Mutating a helical minibinder against very short patch repair endonuclease

The binder covered a largely helical surface of very short patch repair endonuclease, a bacterial DNA repair enzyme. This surface combined exposed aromatic side chains with many lysines and arginines and a few acidic residues. All structures here were computed, and each statement about binding is a prediction drawn from a modelled interface rather than a measurement.

Target sequence: MTDSLSKAKRSWNMSRIRSKDTKPELLVRSLLHCDGYRFRIHKSGLPGKPDIVLAKHKTVVFVHGCFWHRHNGCSDATTPKTRTVFWKNKFEENMARDKRTVAALIALNWNVVIVWECELKNPNELLERLRREISKPAV

Starting binder sequence: DEEEEELKEEAEELFEAYIKREMRVYGYSIEELAKLYKENPEAFIKEAVDEMAYPYYENFGDEEEYEKLKEEFIEFAIKYMEEEVEKQ

Predicted complex (target, then binder):
């Protein structure tokens, strides 16, 4: 308890440093990399700043947390029990923004692939879907 | 005040949701998570913050509210994980 708590509080005090990469993002990138795909990460200048940009395939990949991006039918898409109207409105705003982002990317002739974090439970199935989706023409 | 208490409850729900996801999606048992925490508490908490607390800021944009939420999230996460380690 003692030393570990002090270290955690020091990390909190340095919290102004923004996070860059999350575990689901790193795992999706690893799946694609090991399967031979070449891509750029965190490319600016595209709507929504996609997590992964496969320029050769004119494809962007977003890695979405199921809670924040409201994965339909997913047990991870729970709603906090307090301030329920606040959360409902914020989730609706988030989903509307996601929809606009996808539409903007489609208007720029990008193929858009969404990876839900819960899909990482079955990484081989996810990779098979990614292969199919990345090879498809733009929607 | 009531705003701070609501943020505390929300932070607790967020951390509990994080733990459940780690178990369901990534296959950890609670015993394995407690072991990971004990081995490197700072790294454990930082990952939880990055994956479950930081998206609050990313999606809602209120830096002051996010910093308060993060403080509550970290405090609860430490309490939660220390209790789990004690159960081992």
């Amino acid at each position: 308890m003692t030393d570990s708590l002090s270290k955690a509080k020091r990390s909190w005090n340095m919290s102004r440093i923004r996070s860059k990469d999350t575990k689901p993002e790193l795992l999706v990138r690893s799946l694609l990399h090991c399967d031979g795909y070449r891509f750029r990460i965190h490319k600016s200048g595209l709507p929504g700043k996609p997590d992964i940009v496969l320029a050769k395939h004119k494809t962007v990949v977003f890695v979405h947390g199921c809670f924040w991006h409201r994965h339909n039918g997913c047990s991870d898409a729970t709603t906090p029990k307090t301030r329920t109207v606040f959360w409902k409105n914020k989730f609706e705003e988030n989903m509307a923004r996601d929809k606009r982002t996808v539409a903007a990317l489609i208007a720029l002739n990008w193929n858009v692939v969404i990876v839900w974090e819960c899909e990482l439970k079955n990484p081989n199935e996810l990779l098979e879907r990614l292969r199919r989706e990345i090879s498809k023409p733009a929607v | 005040d009531e705003e701070e208490e609501e943020l505390k409850e929300e932070a607790e729900e967020l951390f509990e949701a994080y733990i459940k996801r780690e178990m369901r999606v990534y296959g950890y048992s609670i015993e394995e998570l407690a072991k990971l925490y004990k081995e490197n508490p700072e790294a454990f908490i930082k990952e939880a913050v990055d994956e479950m607390a930081y998206p609050y800021y990313e999606n809602f944009g209120d830096e002051e509210e996010y910093e308060k939420l993060k403080e509550e999230f970290i405090e609860f996460a430490i309490k939660y994980m220390e209790e789990e380690v004690e159960k081992q």

Each variant was made from the running best, initially the starting binder, and compared with it. Mutations always refer to the binder and were carried forward only where stated.

1. D50Y replaced a helix 3 aspartate that hydrogen-bonded to target S19. The mutation was predicted to be neutral. The tyrosine lay against target I17, K20 and T22 and hydrogen-bonded to the K20 backbone, apparently trading one set of contacts for another of similar value.

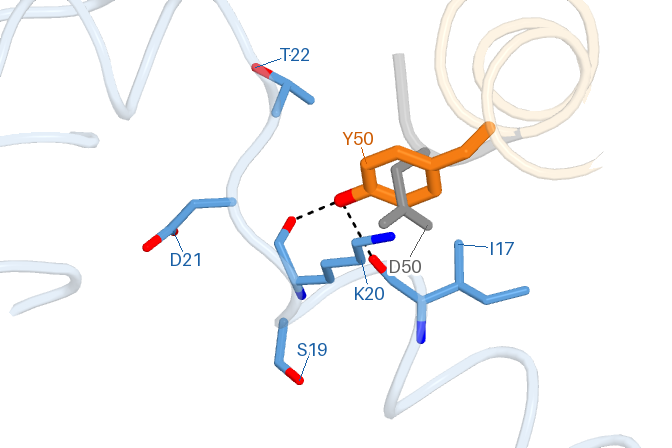
D50Y beside target I17, S19, K20 and T22, with the old side chain in gray, the new one in orange and target residues in blue. Here and below, any dashes link polar atoms that lie close in one sampled model; only those that persist from model to model count as bonds in the text.

2. E10D shortened a helix 1 glutamate that formed a salt bridge with target R83 and hydrogen bonds with T82 and W87. The variant scored level with the running best. Aspartate kept all these interactions, suggesting that the carboxylate mattered more than its reach.

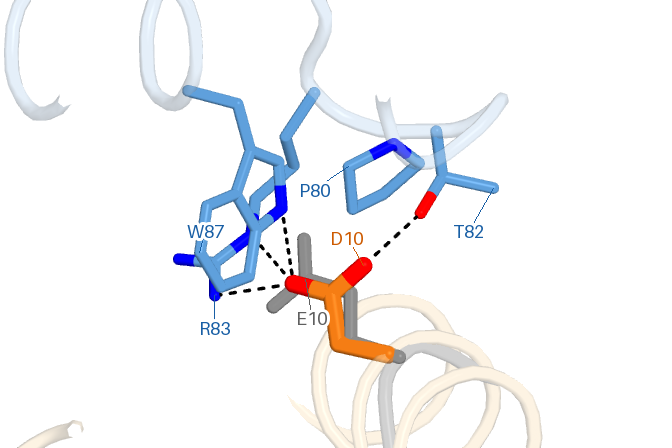
E10D with target P80, T82, R83 and W87.

3. R21Y/Y26I altered two helix 1 residues: R21 paired with target E117, while Y26 hydrogen-bonded to E117 and rested against K23, L27 and L120. By the model, this variant was far less likely to bind. No reliable placement emerged, so neither the lost charge nor the lost ring could be singled out.

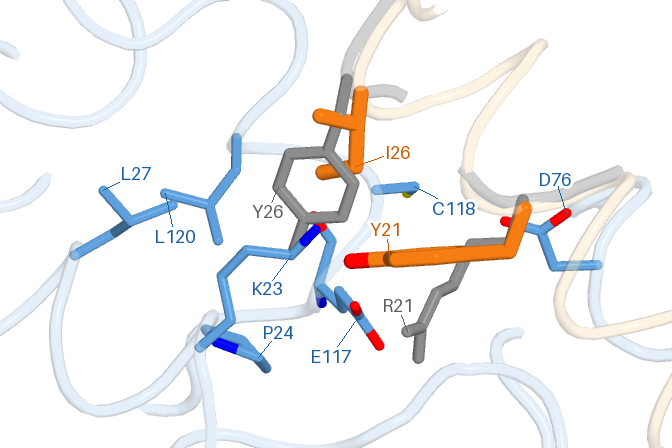
R21Y/Y26I laid onto the earlier design's pose, near target K23, L27, D76, E117 and L120.

4. P41T removed a helix 3 proline that touched target S4. The modelled interaction was essentially unchanged. Threonine found no lasting partner, which implied that this peripheral contact contributed little.

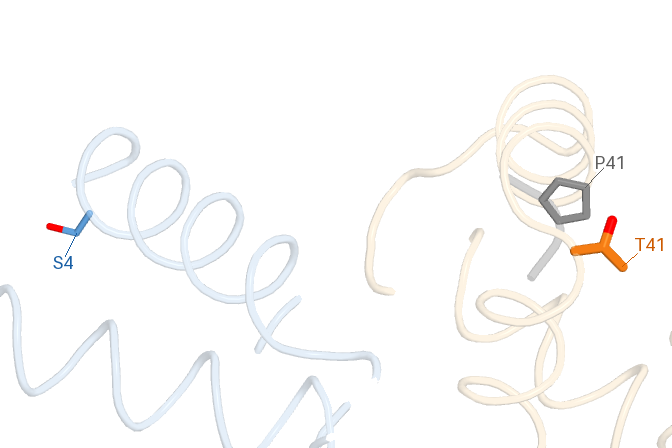
P41T with target S4.

5. K70S/E82Y changed two helix 4 residues, the lysine lying against target W12 and the glutamate hydrogen-bonding to S4. The pair was predicted to be tolerated. Serine hydrogen-bonded to target N13, perhaps offsetting the losses, while tyrosine made no consistent contact.

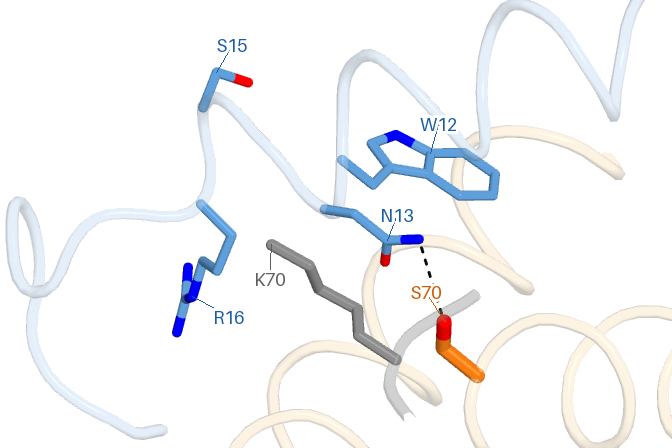
K70S with target W12, N13, S15 and R16.

6. E10D/I78V again shortened the glutamate facing target T82, R83 and W87, and trimmed a helix 4 isoleucine touching L5. The variant scored neither above nor below the running best. Aspartate again kept its partners, while valine fell away from L5, a contact that seemed dispensable.

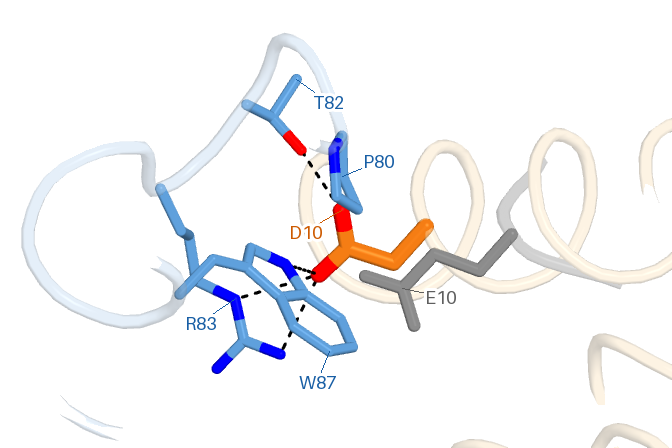
E10D in the double mutant, with target T82, R83 and W87.

7. P41D/E71I replaced the proline beside target S4 and a helix 4 glutamate with no regular target partner. The predicted effect was neutral. Neither new side chain engaged the target, consistent with both positions lying outside the core interface.

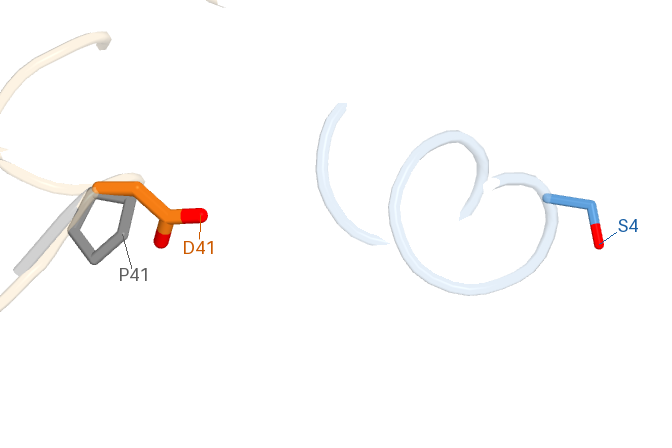
P41D with target S4.

8. E42D shortened a helix 3 glutamate that leaned on target K7 and S11. Binding was about as likely as before, by the model. Aspartate lost both contacts, again suggesting that the start of the target chain offered little anchorage.

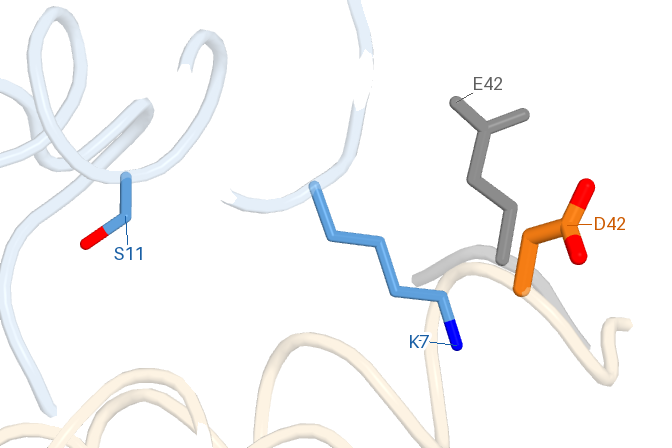
E42D with target K7 and S11.

9. M52Y/N59M changed helix 3, where M52 touched target F67 and N59 hydrogen-bonded to N94 and R97. The modelled interaction became stronger, and the variant became the running best. Tyrosine kept the F67 contact, while methionine settled among target W68, W87, K90, F91 and N94. Binder E51 also gained a backbone hydrogen bond to target W68, although binder Y26 lost contact with E117. A flexible nonpolar side chain plausibly suited this aromatic cluster better than an amide, but neither mutation was tested alone.

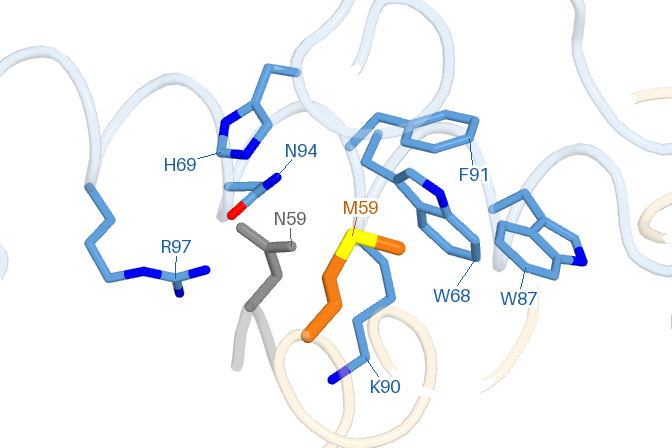
N59M among target W68, W87, K90, F91, N94 and R97.

10. R24Y/D50E replaced a helix 1 arginine that formed a salt bridge with target D76 and a hydrogen bond with S75, and lengthened the aspartate beside S19. The combination was predicted to be strongly deleterious. Tyrosine only grazed target D76 and K121, and glutamate only brushed R18 and S19. Since position 50 had accepted tyrosine, the lost arginine was the likelier cause, though this was not isolated.

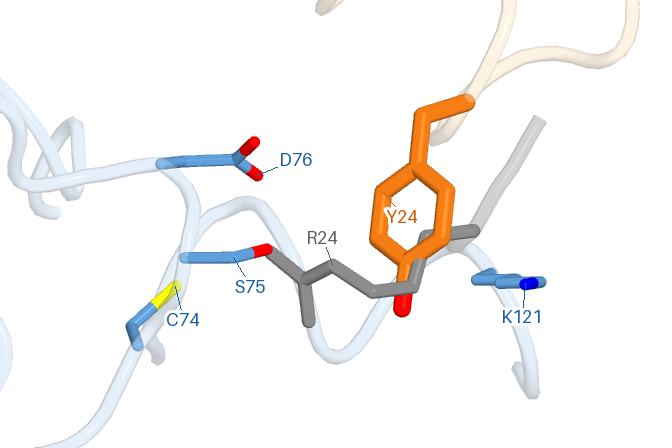
R24Y with target C74, S75, D76 and K121.

11. R21H exchanged the helix 1 arginine paired with target E117. The variant scored above the running best and replaced it. Histidine lay against target D76 and hydrogen-bonded to it, joining binder R24 at that aspartate. Farther away, binder K46 and V49 gained contact with target W12. A compact hydrogen-bonding ring may have fitted here better than a long arginine, and the E117 salt bridge appeared expendable.

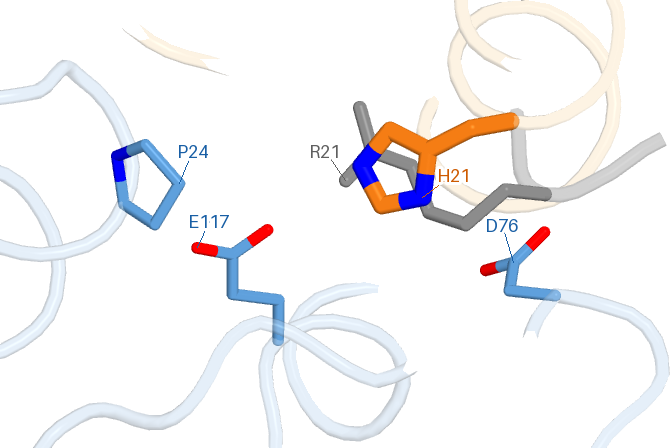
R21H with target P24, D76 and E117.

12. E86K reversed the charge of a helix 4 residue with no persistent target contact. It was predicted to be neutral. Lysine likewise found no partner, probably because the position was too remote for charge to matter.

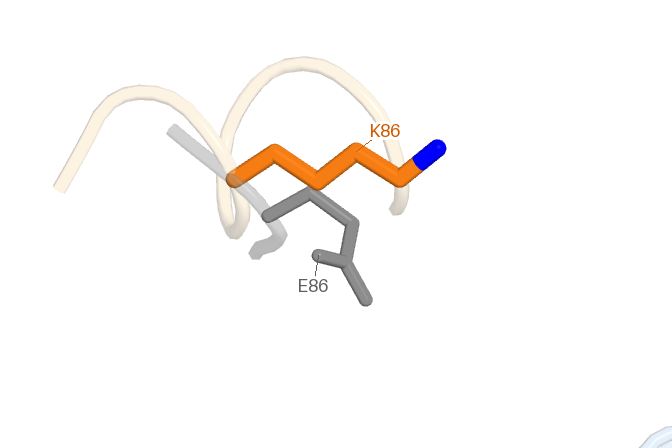
E86K, with no target residue near enough to be drawn.

13. Y37M replaced a helix 2 tyrosine that only skimmed target L5. The modelled interaction became much weaker. Methionine did not engage the target, and the binder moved, separating its L14 from target W68 and its V25 from K121. So slight an original contact did not explain the loss; the tyrosine may instead have supported the binder's own fold.

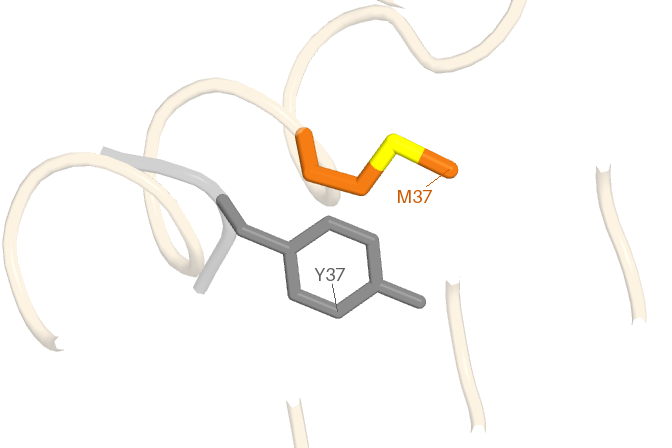
Y37M, with the old binder laid onto the new pose and no target residue close enough to show.

14. E47R/D50N removed two helix 3 acids, E47 forming a salt bridge with target K23 and D50 touching S19. The variant scored below the running best. In a displaced pose, arginine hydrogen-bonded to the target T22 backbone, asparagine had no stable partner, and binder E22 and Y26 both lost target K23. A positive charge near that lysine was plausibly unfavorable, but the two mutations were not separated.

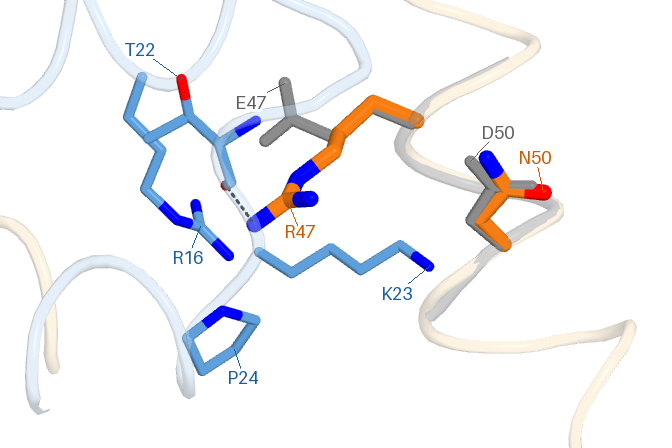
E47R/D50N near target R16, T22, K23 and P24, with the old binder laid onto the new pose.

15. E9A/P55V changed a helix 1 glutamate touching target T82 and a helix 3 proline resting on W68. The pair was predicted to be severely damaging. The model could not settle on a complex. Proline can both bend a helix and stack against tryptophan, making its loss a plausible cause, although E9A could not be excluded.

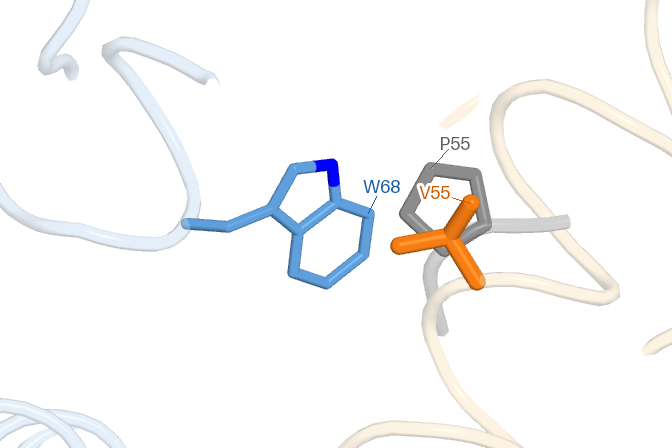
P55V with target W68.

16. Y26S removed the helix 1 ring lying against target K23 and L27. The model rated this variant far less likely to bind. The binder relocated, with the backbone at position 26 hydrogen-bonding to target N13 and binder V25 leaving C118. Together with variant 3, this suggested that a large aromatic side chain here helped hold helix 1 in place.

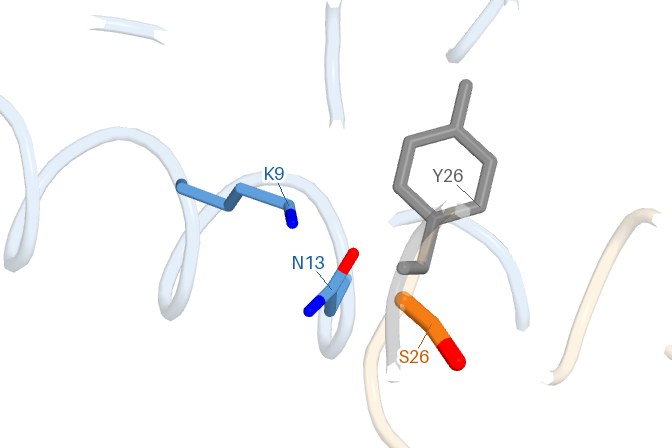
Y26S near target K9 and N13, with the old binder laid onto the new pose.

17. E51M replaced a helix 3 glutamate that touched target P24, hydrogen-bonded through its backbone to W68 and sat near the like-charged E117. The modelled interaction became neither stronger nor weaker. Methionine preserved both contacts and removed the charge, so any repulsion had probably been minor.

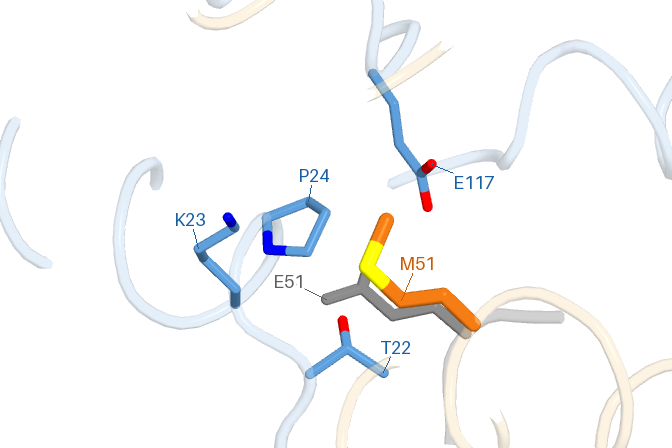
E51M with target T22, K23, P24 and E117.

18. K46R exchanged a helix 3 lysine lying along target W12. The mutation was predicted to be tolerated, without benefit. Arginine kept the contact, presumably because either long, positive side chain could cover an indole ring.

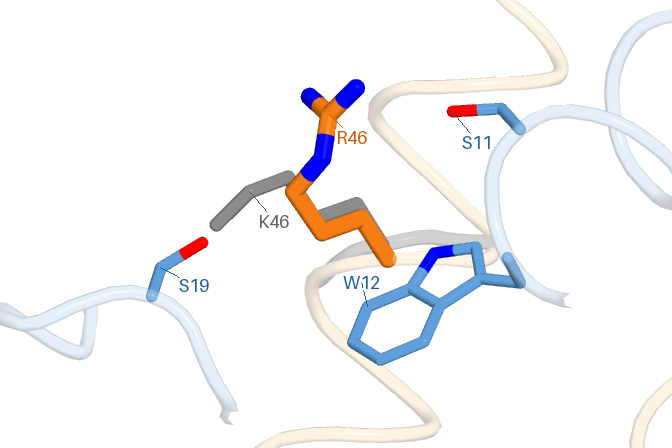
K46R with target S11, W12 and S19.

19. V25H replaced a helix 1 valine nestled against target C118, L120 and K121. The variant scored far below the running best. No dependable binding arrangement was found, so the cause could only be inferred: histidine was probably too bulky and polar for this largely nonpolar site.

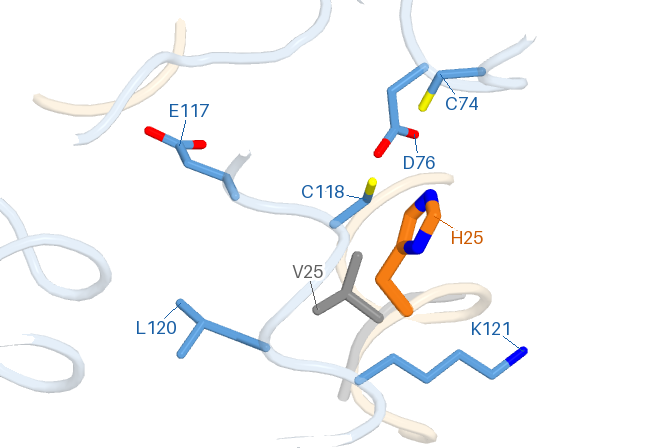
V25H laid onto the earlier design's pose, near target E117, C118, L120 and K121.

The best design overall was variant 11, carrying R21H/M52Y/N59M. It scored far above the starting binder, and its interface was predicted with confidence.

Final binder sequence: DEEEEELKEEAEELFEAYIKHEMRVYGYSIEELAKLYKENPEAFIKEAVDEYAYPYYEMFGDEEEYEKLKEEFIEFAIKYMEEEVEKQ

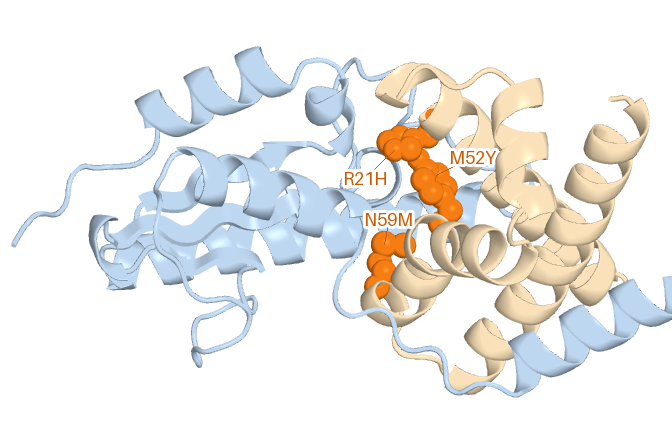
The final complex, with the target in pale blue, the binder in pale orange and the side chains that differ from the start as orange spheres.

Taken together, the predictions favored nonpolar coverage of the target's aromatic cluster of F67, W68, F86, W87 and F91. Binder L14, Y52, P55, Y56, M59 and F60 supplied it, although Y52 and M59 were supported only as a pair. On helix 1, the model favored a small hydrophobic residue at position 25 against target C118 and L120, and tyrosine at 26 against K23 and L27.

Around these patches, the preferred design placed histidine at 21 and arginine at 24 against target D76, and acids at 22 and 47 against K23. Either acid served at position 10, facing target R83. Binder positions 41, 42, 46, 51 and 86 accepted the substitutions tried without predicted gain.

The predictions argued against histidine at 25, a small side chain at 26, and methionine in place of Y37, despite that tyrosine's minimal target contact. Replacing R24 or P55, or reversing the charge at 47, also appeared risky, though each was tested only alongside another mutation.